# Antibody Fv substitutions against an ABM domain protein

The target is an ABM domain-containing protein from Pseudomonadota, possibly one domain of a longer chain.

Target sequence: MIHEIAQITIKPGMEAQFEAGVAQAKPLFLRARGCHGLNLQRSIEEPSRYTLVVAWETVEDHMVHFRESDDFQTWRKLVGDCFVAPPQVHHVNTVI

Starting Fv, heavy chain (HC) and light chain (LC): VH: QVQLQESGPGLVKPSETLSLTCTVSGGFISNQEWSWIRQPPGKGLEWIGYIFLGRITRYNPSLKSRVTISVDTSKKQFSLKLSSVTAADTAVYYCARLQWFFFDDDFDIWGQGTMVTVSS VL: QSALTQPASVSGSPGQSITISCTGTSSDIGGYGAVSWYQQHPGKAPKFMIYDVRRRPSGVSNRFSGSKSGNTASLTISGLQAEDEADYYCSSGTSRGVFAFGGGTKLTVL

Backbone model:
Amino acid sequence: MIHEIAQITIKPGMEAQFEAGVAQAKPLFLRARGCHGLNLQRSIEEPSRYTLVVAWETVEDHMVHFRESDDFQTWRKLVGDCFVAPPQVHHVNTVI
Amino acid sequence: QVQLQESGPGLVKPSETLSLTCTVSGGFISNQEWSWIRQPPGKGLEWIGYIFLGRITRYNPSLKSRVTISVDTSKKQFSLKLSSVTAADTAVYYCARLQWFFFDDDFDIWGQGTMVTVSS
Amino acid sequence: QSALTQPASVSGSPGQSITISCTGTSSDIGGYGAVSWYQQHPGKAPKFMIYDVRRRPSGVSNRFSGSKSGNTASLTISGLQAEDEADYYCSSGTSRGVFAFGGGTKLTVL
């Protein structure tokens, strides 16, 4: 199991809209092939900055199967207008 | 800043394999989608394919049976092999970074290009 | 899979605005697909000019703007200058990770 880490900066004033959009998108992630969970973390120091953490069985489940799904397009429409810039995305293993 | 440089033979005989290498400097190779694009003389751009994480590939369907893209992480290089070439494969070959954005994928950084001629 | 259609050439005078079209289908530009534009001067690599239909990368002049309506994307260059004379390519991807370029448009500044 790996984790997608998406570092996201939101247009000031759109935080409530973004959080609502992620909540609406949560079922899309949870039904996706290989997805084991999703949580959204908001920075205390920089309140317009968020980290989206998604547990995937494989990187391919994220970057191929989910990315190429209709649910991914719905996800983009739910939250895309909130972004200041494209999210920075990478994948990690848990080692401790 | 990330820079890309193509290298390889400029002349390849028909029926042989065209082999090119792109050297990546100034960035991480394993977390990006790396692409090859070609341009026949006087013609437009044709996307060849990309590779991500050294193993996830997508190829242009018209070339898929003849194309292999691979990564050497230790050398910070990715490579193109195009088998069974003909004169129709004569082109300038570019390597490019396919930058994944939430809204779109685009080729935001390009190499300078290298001319490959297929001739007897 | 499907080629994107661009006019072979367009022309304009310095100071004018010109528009280059890029027509696809409902499976690319008309549907999911966002559109990128590239500028290529002779003997040079393409330069990334517009992404996601209308967004400009850092360092690209605001004289370049993009739009989309239905299956057609457009690149508009205002305040036309001699250095804008180049070939212009649109691109779009499908949800299956396959990319296509338009055939290219030669812009001549008269």

The site spans a largely helical stretch from Val59 to Asp81, a loop from Phe83 to Pro87 and a strand from Val89 to His91. Binder residues are marked HC or LC, and unmarked residues belong to the target. Numbering is sequential along each chain. All structures and outcomes come from computational models of the complex, not from measurement.

## Round 1: HC aspartate 104 to serine

This substitution scores far above the starting design and becomes the incumbent. HC Asp104 only grazes Arg76, serine makes no lasting contact, and HC Phe103 loses its backbone hydrogen bond to Arg76. These contacts do not explain the gain.

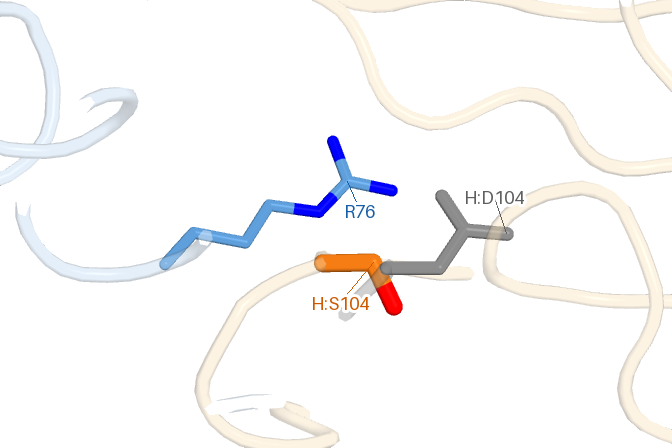
HC aspartate 104 to serine beside Arg76, with the old side chain gray, the new one orange and the target blue. Here and below, any dashes link polar atoms that lie close in one sampled model; the text goes by what most predictions agree on, which may be fewer bonds.

## Round 2: HC phenylalanine 102 to isoleucine

Isoleucine is predicted to be damaging here and is not kept. HC Phe102 lies against Trp75, Phe83, Pro87 and Val89, whereas isoleucine reaches only Trp75 and Phe83, suggesting poorer coverage of this hydrophobic patch. LC Arg55 also comes near the similarly charged Lys11.

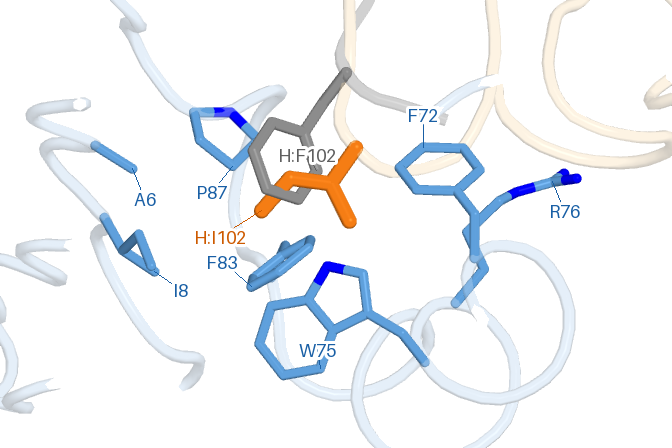
HC phenylalanine 102 to isoleucine among Trp75, Phe83 and Pro87.

## Round 3: HC phenylalanine 101 to glycine

The glycine variant scores below the incumbent and is dropped. Removing the ring ends its packing against Pro86, and new contacts from HC Phe102 to Val79 and Gly80 apparently do not compensate.

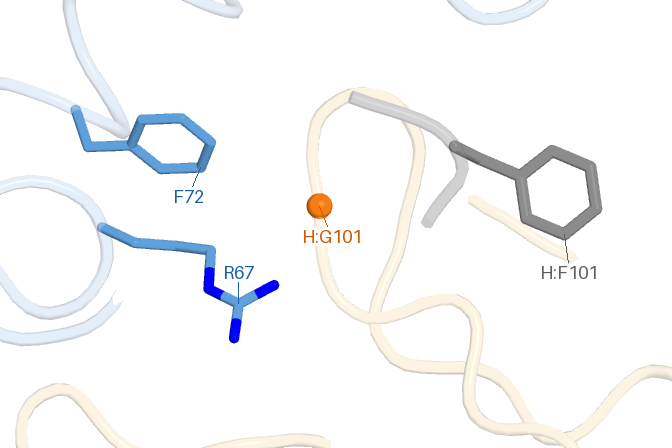
HC phenylalanine 101 to glycine with Arg67 and Phe72, the old binder overlaid on the new pose.

## Round 4: HC tryptophan 100 to aspartate and LC glycine 97 to arginine

The pair is predicted to be advantageous, and both substitutions are carried forward. HC Trp100 rests on His62, Met63, Arg67 and Val89, while aspartate only brushes Arg67, Arg76 and Pro86. LC Gly97 hardly reaches Glu68, but arginine lies along Arg67 and Glu68, despite the nearby positive charges of Arg67 and Arg76.

The binder shifts: HC Phe102 gains Val79 and Gly80, HC Phe103 leaves Phe83, and LC Asp52 loses a salt bridge to Arg76. An acid may suit this arginine-rich area, but neither substitution can be credited alone.

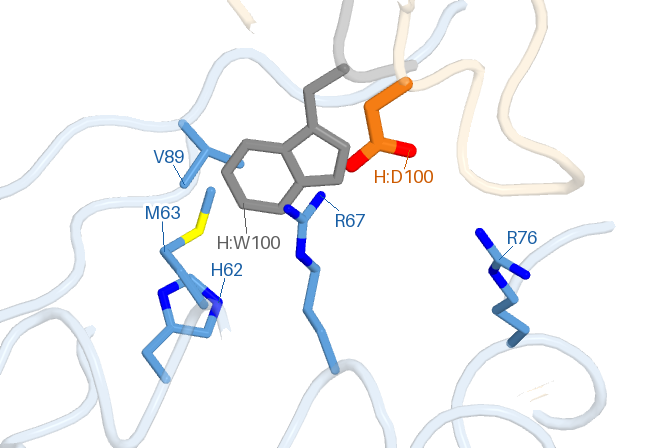
HC tryptophan 100 to aspartate with His62, Met63, Arg67, Arg76 and Val89.

## Round 5: LC tyrosine 32 to threonine

Threonine is predicted to be tolerated, without a gain, so the incumbent stays. LC Tyr32 contacts Gln73 and Lys77, and threonine keeps only Gln73, suggesting that the lysine contact contributes little.

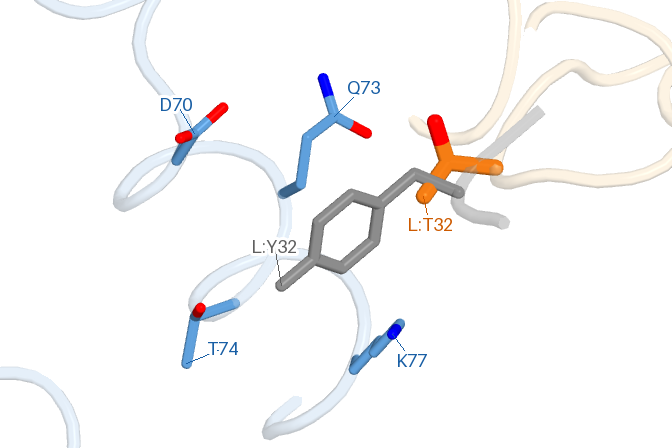
LC tyrosine 32 to threonine near Asp70, Gln73, Thr74 and Lys77.

## Round 6: LC tyrosine 32 to leucine

Leucine scores about level with the incumbent and is not adopted. It preserves the contacts with Gln73 and Lys77, while HC Asp105 gains a salt bridge to Arg67. As with threonine, the aromatic ring appears dispensable.

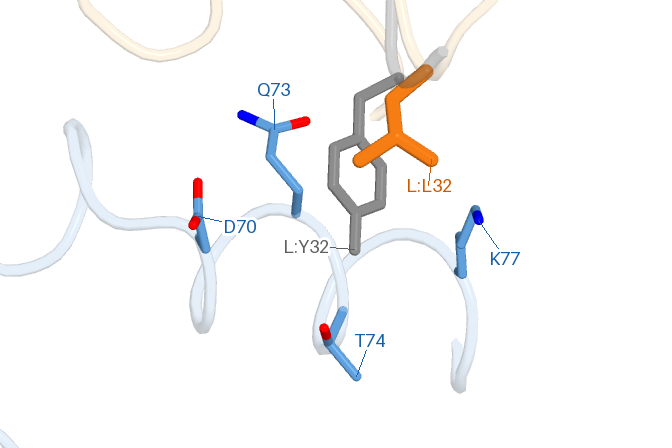
LC tyrosine 32 to leucine near Asp70, Gln73, Thr74 and Lys77.

## Round 7: HC asparagine 31 to leucine

This substitution is predicted to be damaging, and asparagine stays. HC Asn31 hydrogen-bonds to the backbone of Val89 in the strand. Leucine has no polar side-chain group and finds no stable contact, which probably accounts for the decline.

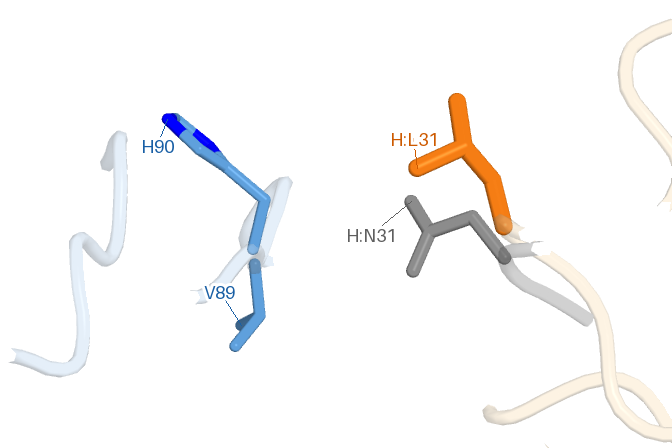
HC asparagine 31 to leucine beside Val89 and His90.

## Round 8: LC arginine 96 to histidine

Histidine is predicted to be tolerated but does not displace the incumbent. Both residues make only glancing contact with Glu68, so there seems to be little to lose or gain.

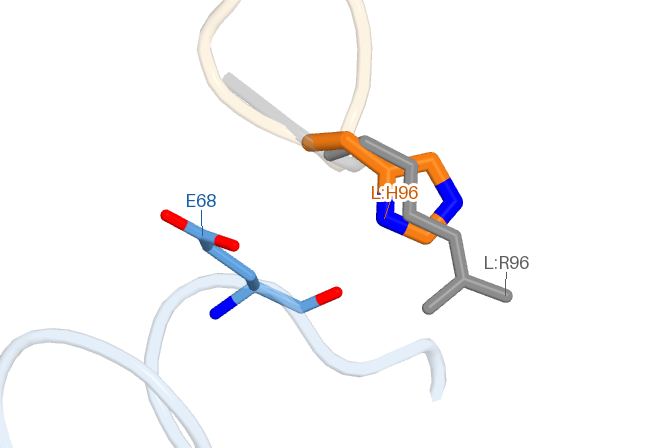
LC arginine 96 to histidine beside Glu68.

## Round 9: HC phenylalanine 52 to methionine and HC phenylalanine 103 to proline

Together these score below the incumbent, and neither is kept. Methionine retains the contact of HC Phe52 with Met63 but loses His91. Proline trades packing on Gly80 for packing and a backbone hydrogen bond with Arg76, while HC Phe102 loses its own bond to that residue. New salt bridges, from HC Asp100 to Arg76 and HC Asp105 to Arg67, do not rescue the pair, and the cost cannot be assigned to either substitution.

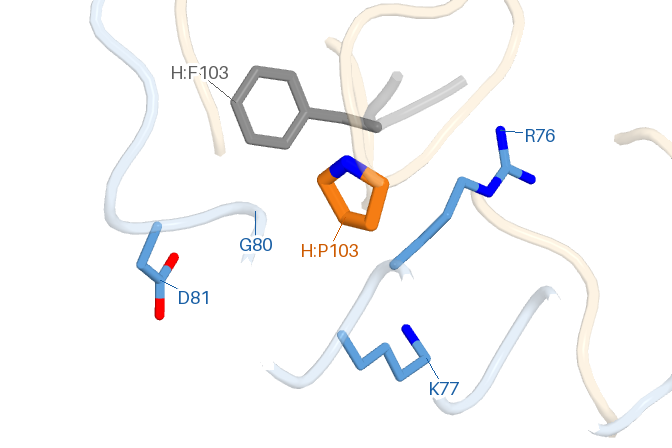
HC phenylalanine 103 to proline with Arg76, Lys77, Gly80 and Asp81.

## Round 10: HC arginine 55 to valine

Valine is predicted to be damaging and is discarded. HC Arg55 forms a salt bridge with Glu60, whereas the short, uncharged valine makes no persistent contact. The lost charge pair is the likely cause.

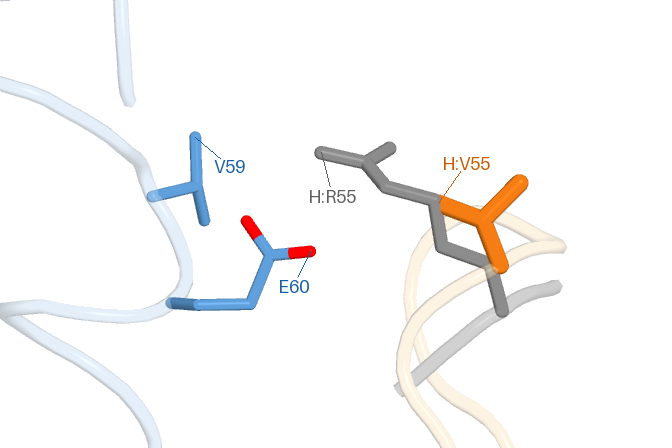
HC arginine 55 to valine beside Val59 and Glu60.

## Round 11: HC phenylalanine 102 to threonine

The threonine variant scores far below the incumbent, which stands. HC Phe102 contacts Trp75, Arg76, Val79, Gly80, Phe83 and Pro87, with a backbone hydrogen bond to Arg76. In a shifted pose, threonine instead touches Val89 and makes a backbone bond to Arg67. HC Phe103 moves onto Trp75, Arg76 and Val79, and HC Asp105 loses its bridge to Arg76. A small polar residue seems unable to hold the loop in place on this patch.

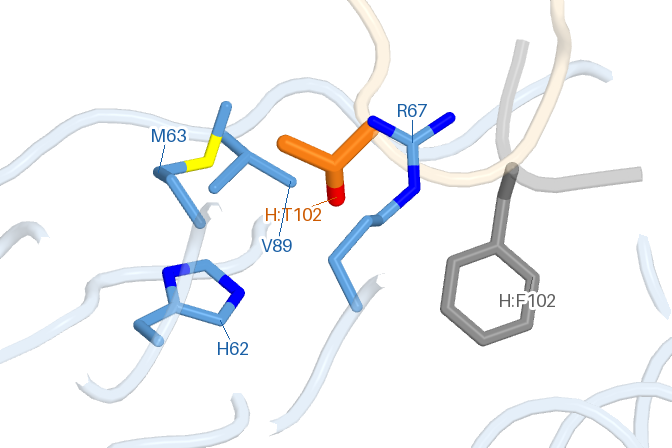
HC phenylalanine 102 to threonine with His62, Met63, Arg67 and Val89, the old binder overlaid on the new pose.

## Round 12: HC phenylalanine 102 to leucine

Leucine is predicted to be damaging and is not retained. It keeps Phe83, Pro87 and the backbone bond to Arg76 and adds Phe72, but gives up packing against Trp75, Arg76, Val79 and Gly80. HC Asp105 switches its salt bridge from Arg76 to Arg67. Hydrophobicity alone appears insufficient here.

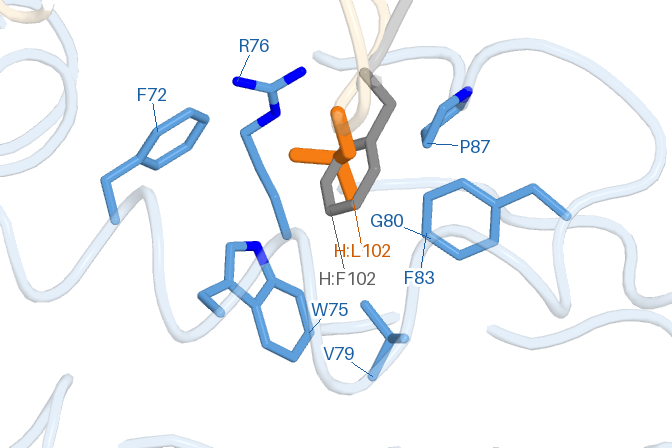
HC phenylalanine 102 to leucine among Phe72, Trp75, Arg76, Phe83 and Pro87.

## Round 13: HC aspartate 105 to glutamate and LC arginine 97 to asparagine

This pair is predicted to be strongly damaging, leaving the incumbent unchanged. HC Asp105 bridges to Arg76, whereas the longer glutamate pairs with Arg67. LC Asn97 hydrogen-bonds to the Met63 backbone, shedding arginine's like-charge proximity but also its packing along Arg67 and Glu68. The lost contacts may outweigh any relief of repulsion, although the two effects cannot be separated.

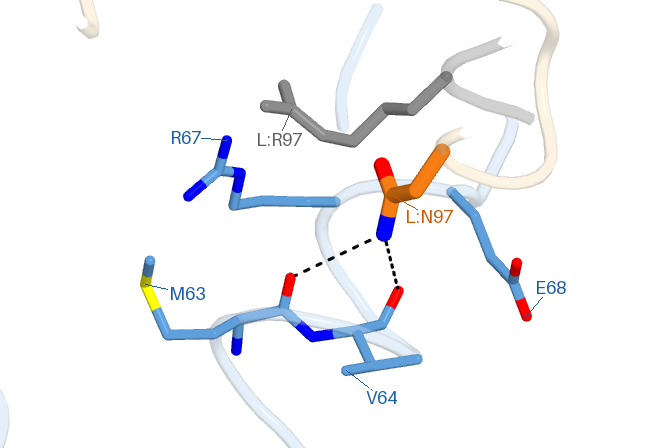
LC arginine 97 to asparagine with Met63, Val64, Arg67 and Glu68.

## Round 14: HC isoleucine 56 to leucine and HC serine 104 to isoleucine

The combination scores far below the incumbent and is dropped. Local contacts explain little: HC Leu56 still rests on Glu60, and HC Ile104 skims Arg76, as serine does, along with Arg67. However, the pose moves, HC Glu33 loses its salt bridge to Arg67, and HC Phe102 leaves Val79 and Gly80. Either substitution could drive this rearrangement.

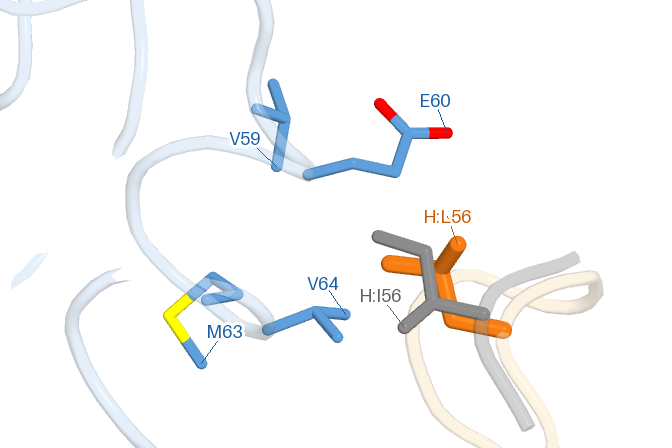
HC isoleucine 56 to leucine near Val59, Glu60, Met63 and Val64.

## Round 15: HC phenylalanine 102 to isoleucine

Isoleucine now scores above the incumbent and is carried forward. It keeps Gly80, Phe83 and the backbone bond to Arg76, exchanging the ring's other packing for Ala85 and Pro86. HC Asp100 gains a salt bridge to Arg76 and contact with Pro86, and HC Arg58 reaches Val64, although HC Glu33 loses its bridge to Arg67.

Only HC Asp100 and LC Arg97 distinguish this background from that of round 2. The pose they bring plausibly lets the β-branched side chain fit against the target's loop, in a way that leucine and polar threonine do not.

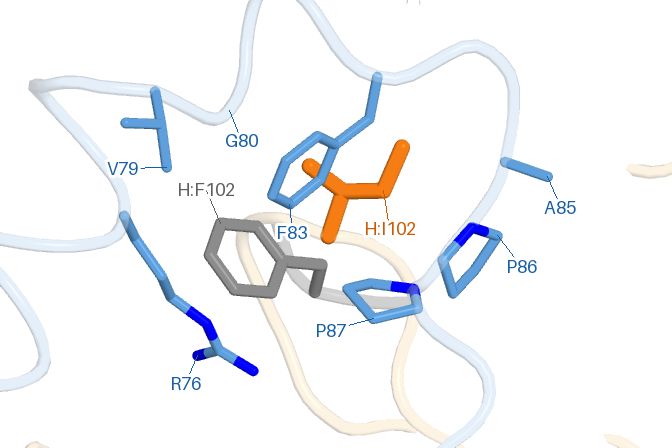
HC phenylalanine 102 to isoleucine among Arg76, Gly80, Phe83, Ala85 and Pro86.

## Round 16: HC phenylalanine 101 to glycine

Glycine is predicted to be severely damaging, so phenylalanine remains. HC Phe101 only grazes Pro86, and glycine only grazes Pro87. Yet the binder repositions, breaking the HC Asn31 bond to Val89 and separating HC Ile56 from Val59 and HC Arg58 from Val64. Glycine may make the loop too flexible, which would also fit round 3.

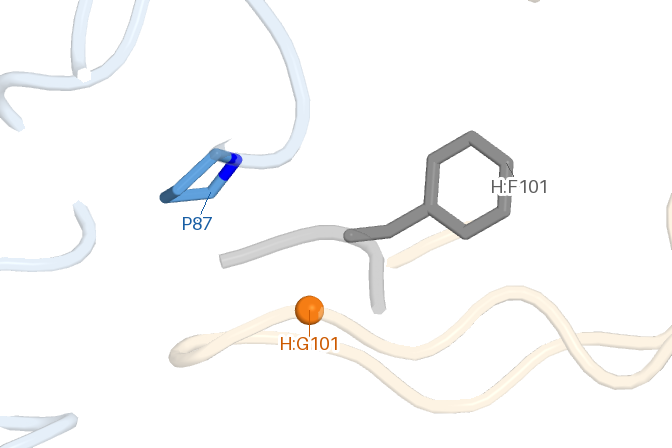
HC phenylalanine 101 to glycine near Pro87, the old binder overlaid on the new pose.

## The final design and what the predictions favor

The best design comes from round 15 and scores far above the start. It carries HC Asp100, HC Ile102, HC Ser104 and LC Arg97.

Final sequence: VH: QVQLQESGPGLVKPSETLSLTCTVSGGFISNQEWSWIRQPPGKGLEWIGYIFLGRITRYNPSLKSRVTISVDTSKKQFSLKLSSVTAADTAVYYCARLQDFIFSDDFDIWGQGTMVTVSS VL: QSALTQPASVSGSPGQSITISCTGTSSDIGGYGAVSWYQQHPGKAPKFMIYDVRRRPSGVSNRFSGSKSGNTASLTISGLQAEDEADYYCSSGTSRRVFAFGGGTKLTVL

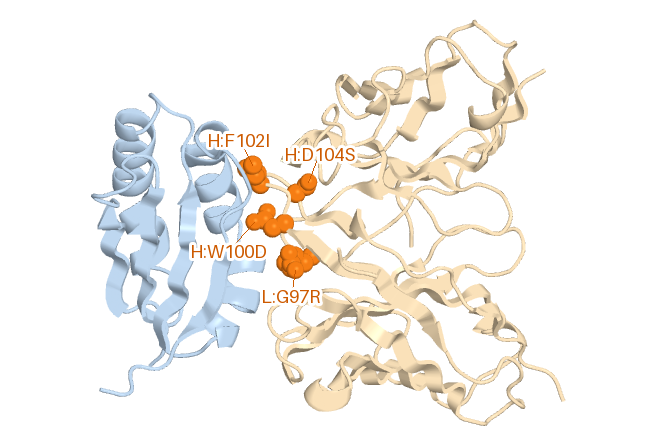
The final complex, with the target pale blue, the binder pale orange and the substituted side chains as orange spheres.

The predictions favor a third HC loop that combines hydrophobic packing with well-placed acids. HC position 102 needs a nonpolar side chain matched to the pose: phenylalanine beats isoleucine before HC Asp100 and LC Arg97 arrive, and the order reverses afterward. In the final model, HC Ile102 covers Gly80, Phe83, Ala85 and Pro86, and HC Phe103 lies on Arg76, Gly80 and Asp81. HC Asp100 pairs with Arg76, and HC Asp105 with both Arg67 and Arg76. At HC position 104, however, neutral serine is favored over aspartate.

Around this core, the models favor a positive HC Arg55 facing Glu60 and a polar HC Asn31 bonding to the Val89 backbone. They also place HC Arg58 against Glu68, LC Arg97 along Arg67 and Glu68, HC Phe52 on Met63 and His91, and HC Leu53 and HC Ile56 on Val59, although none of these is tested alone. LC positions 32 and 96 accept the alternatives tried.

The predictions argue against glycine at HC position 101, threonine or leucine at HC position 102, and nonpolar replacements for HC Asn31 or HC Arg55.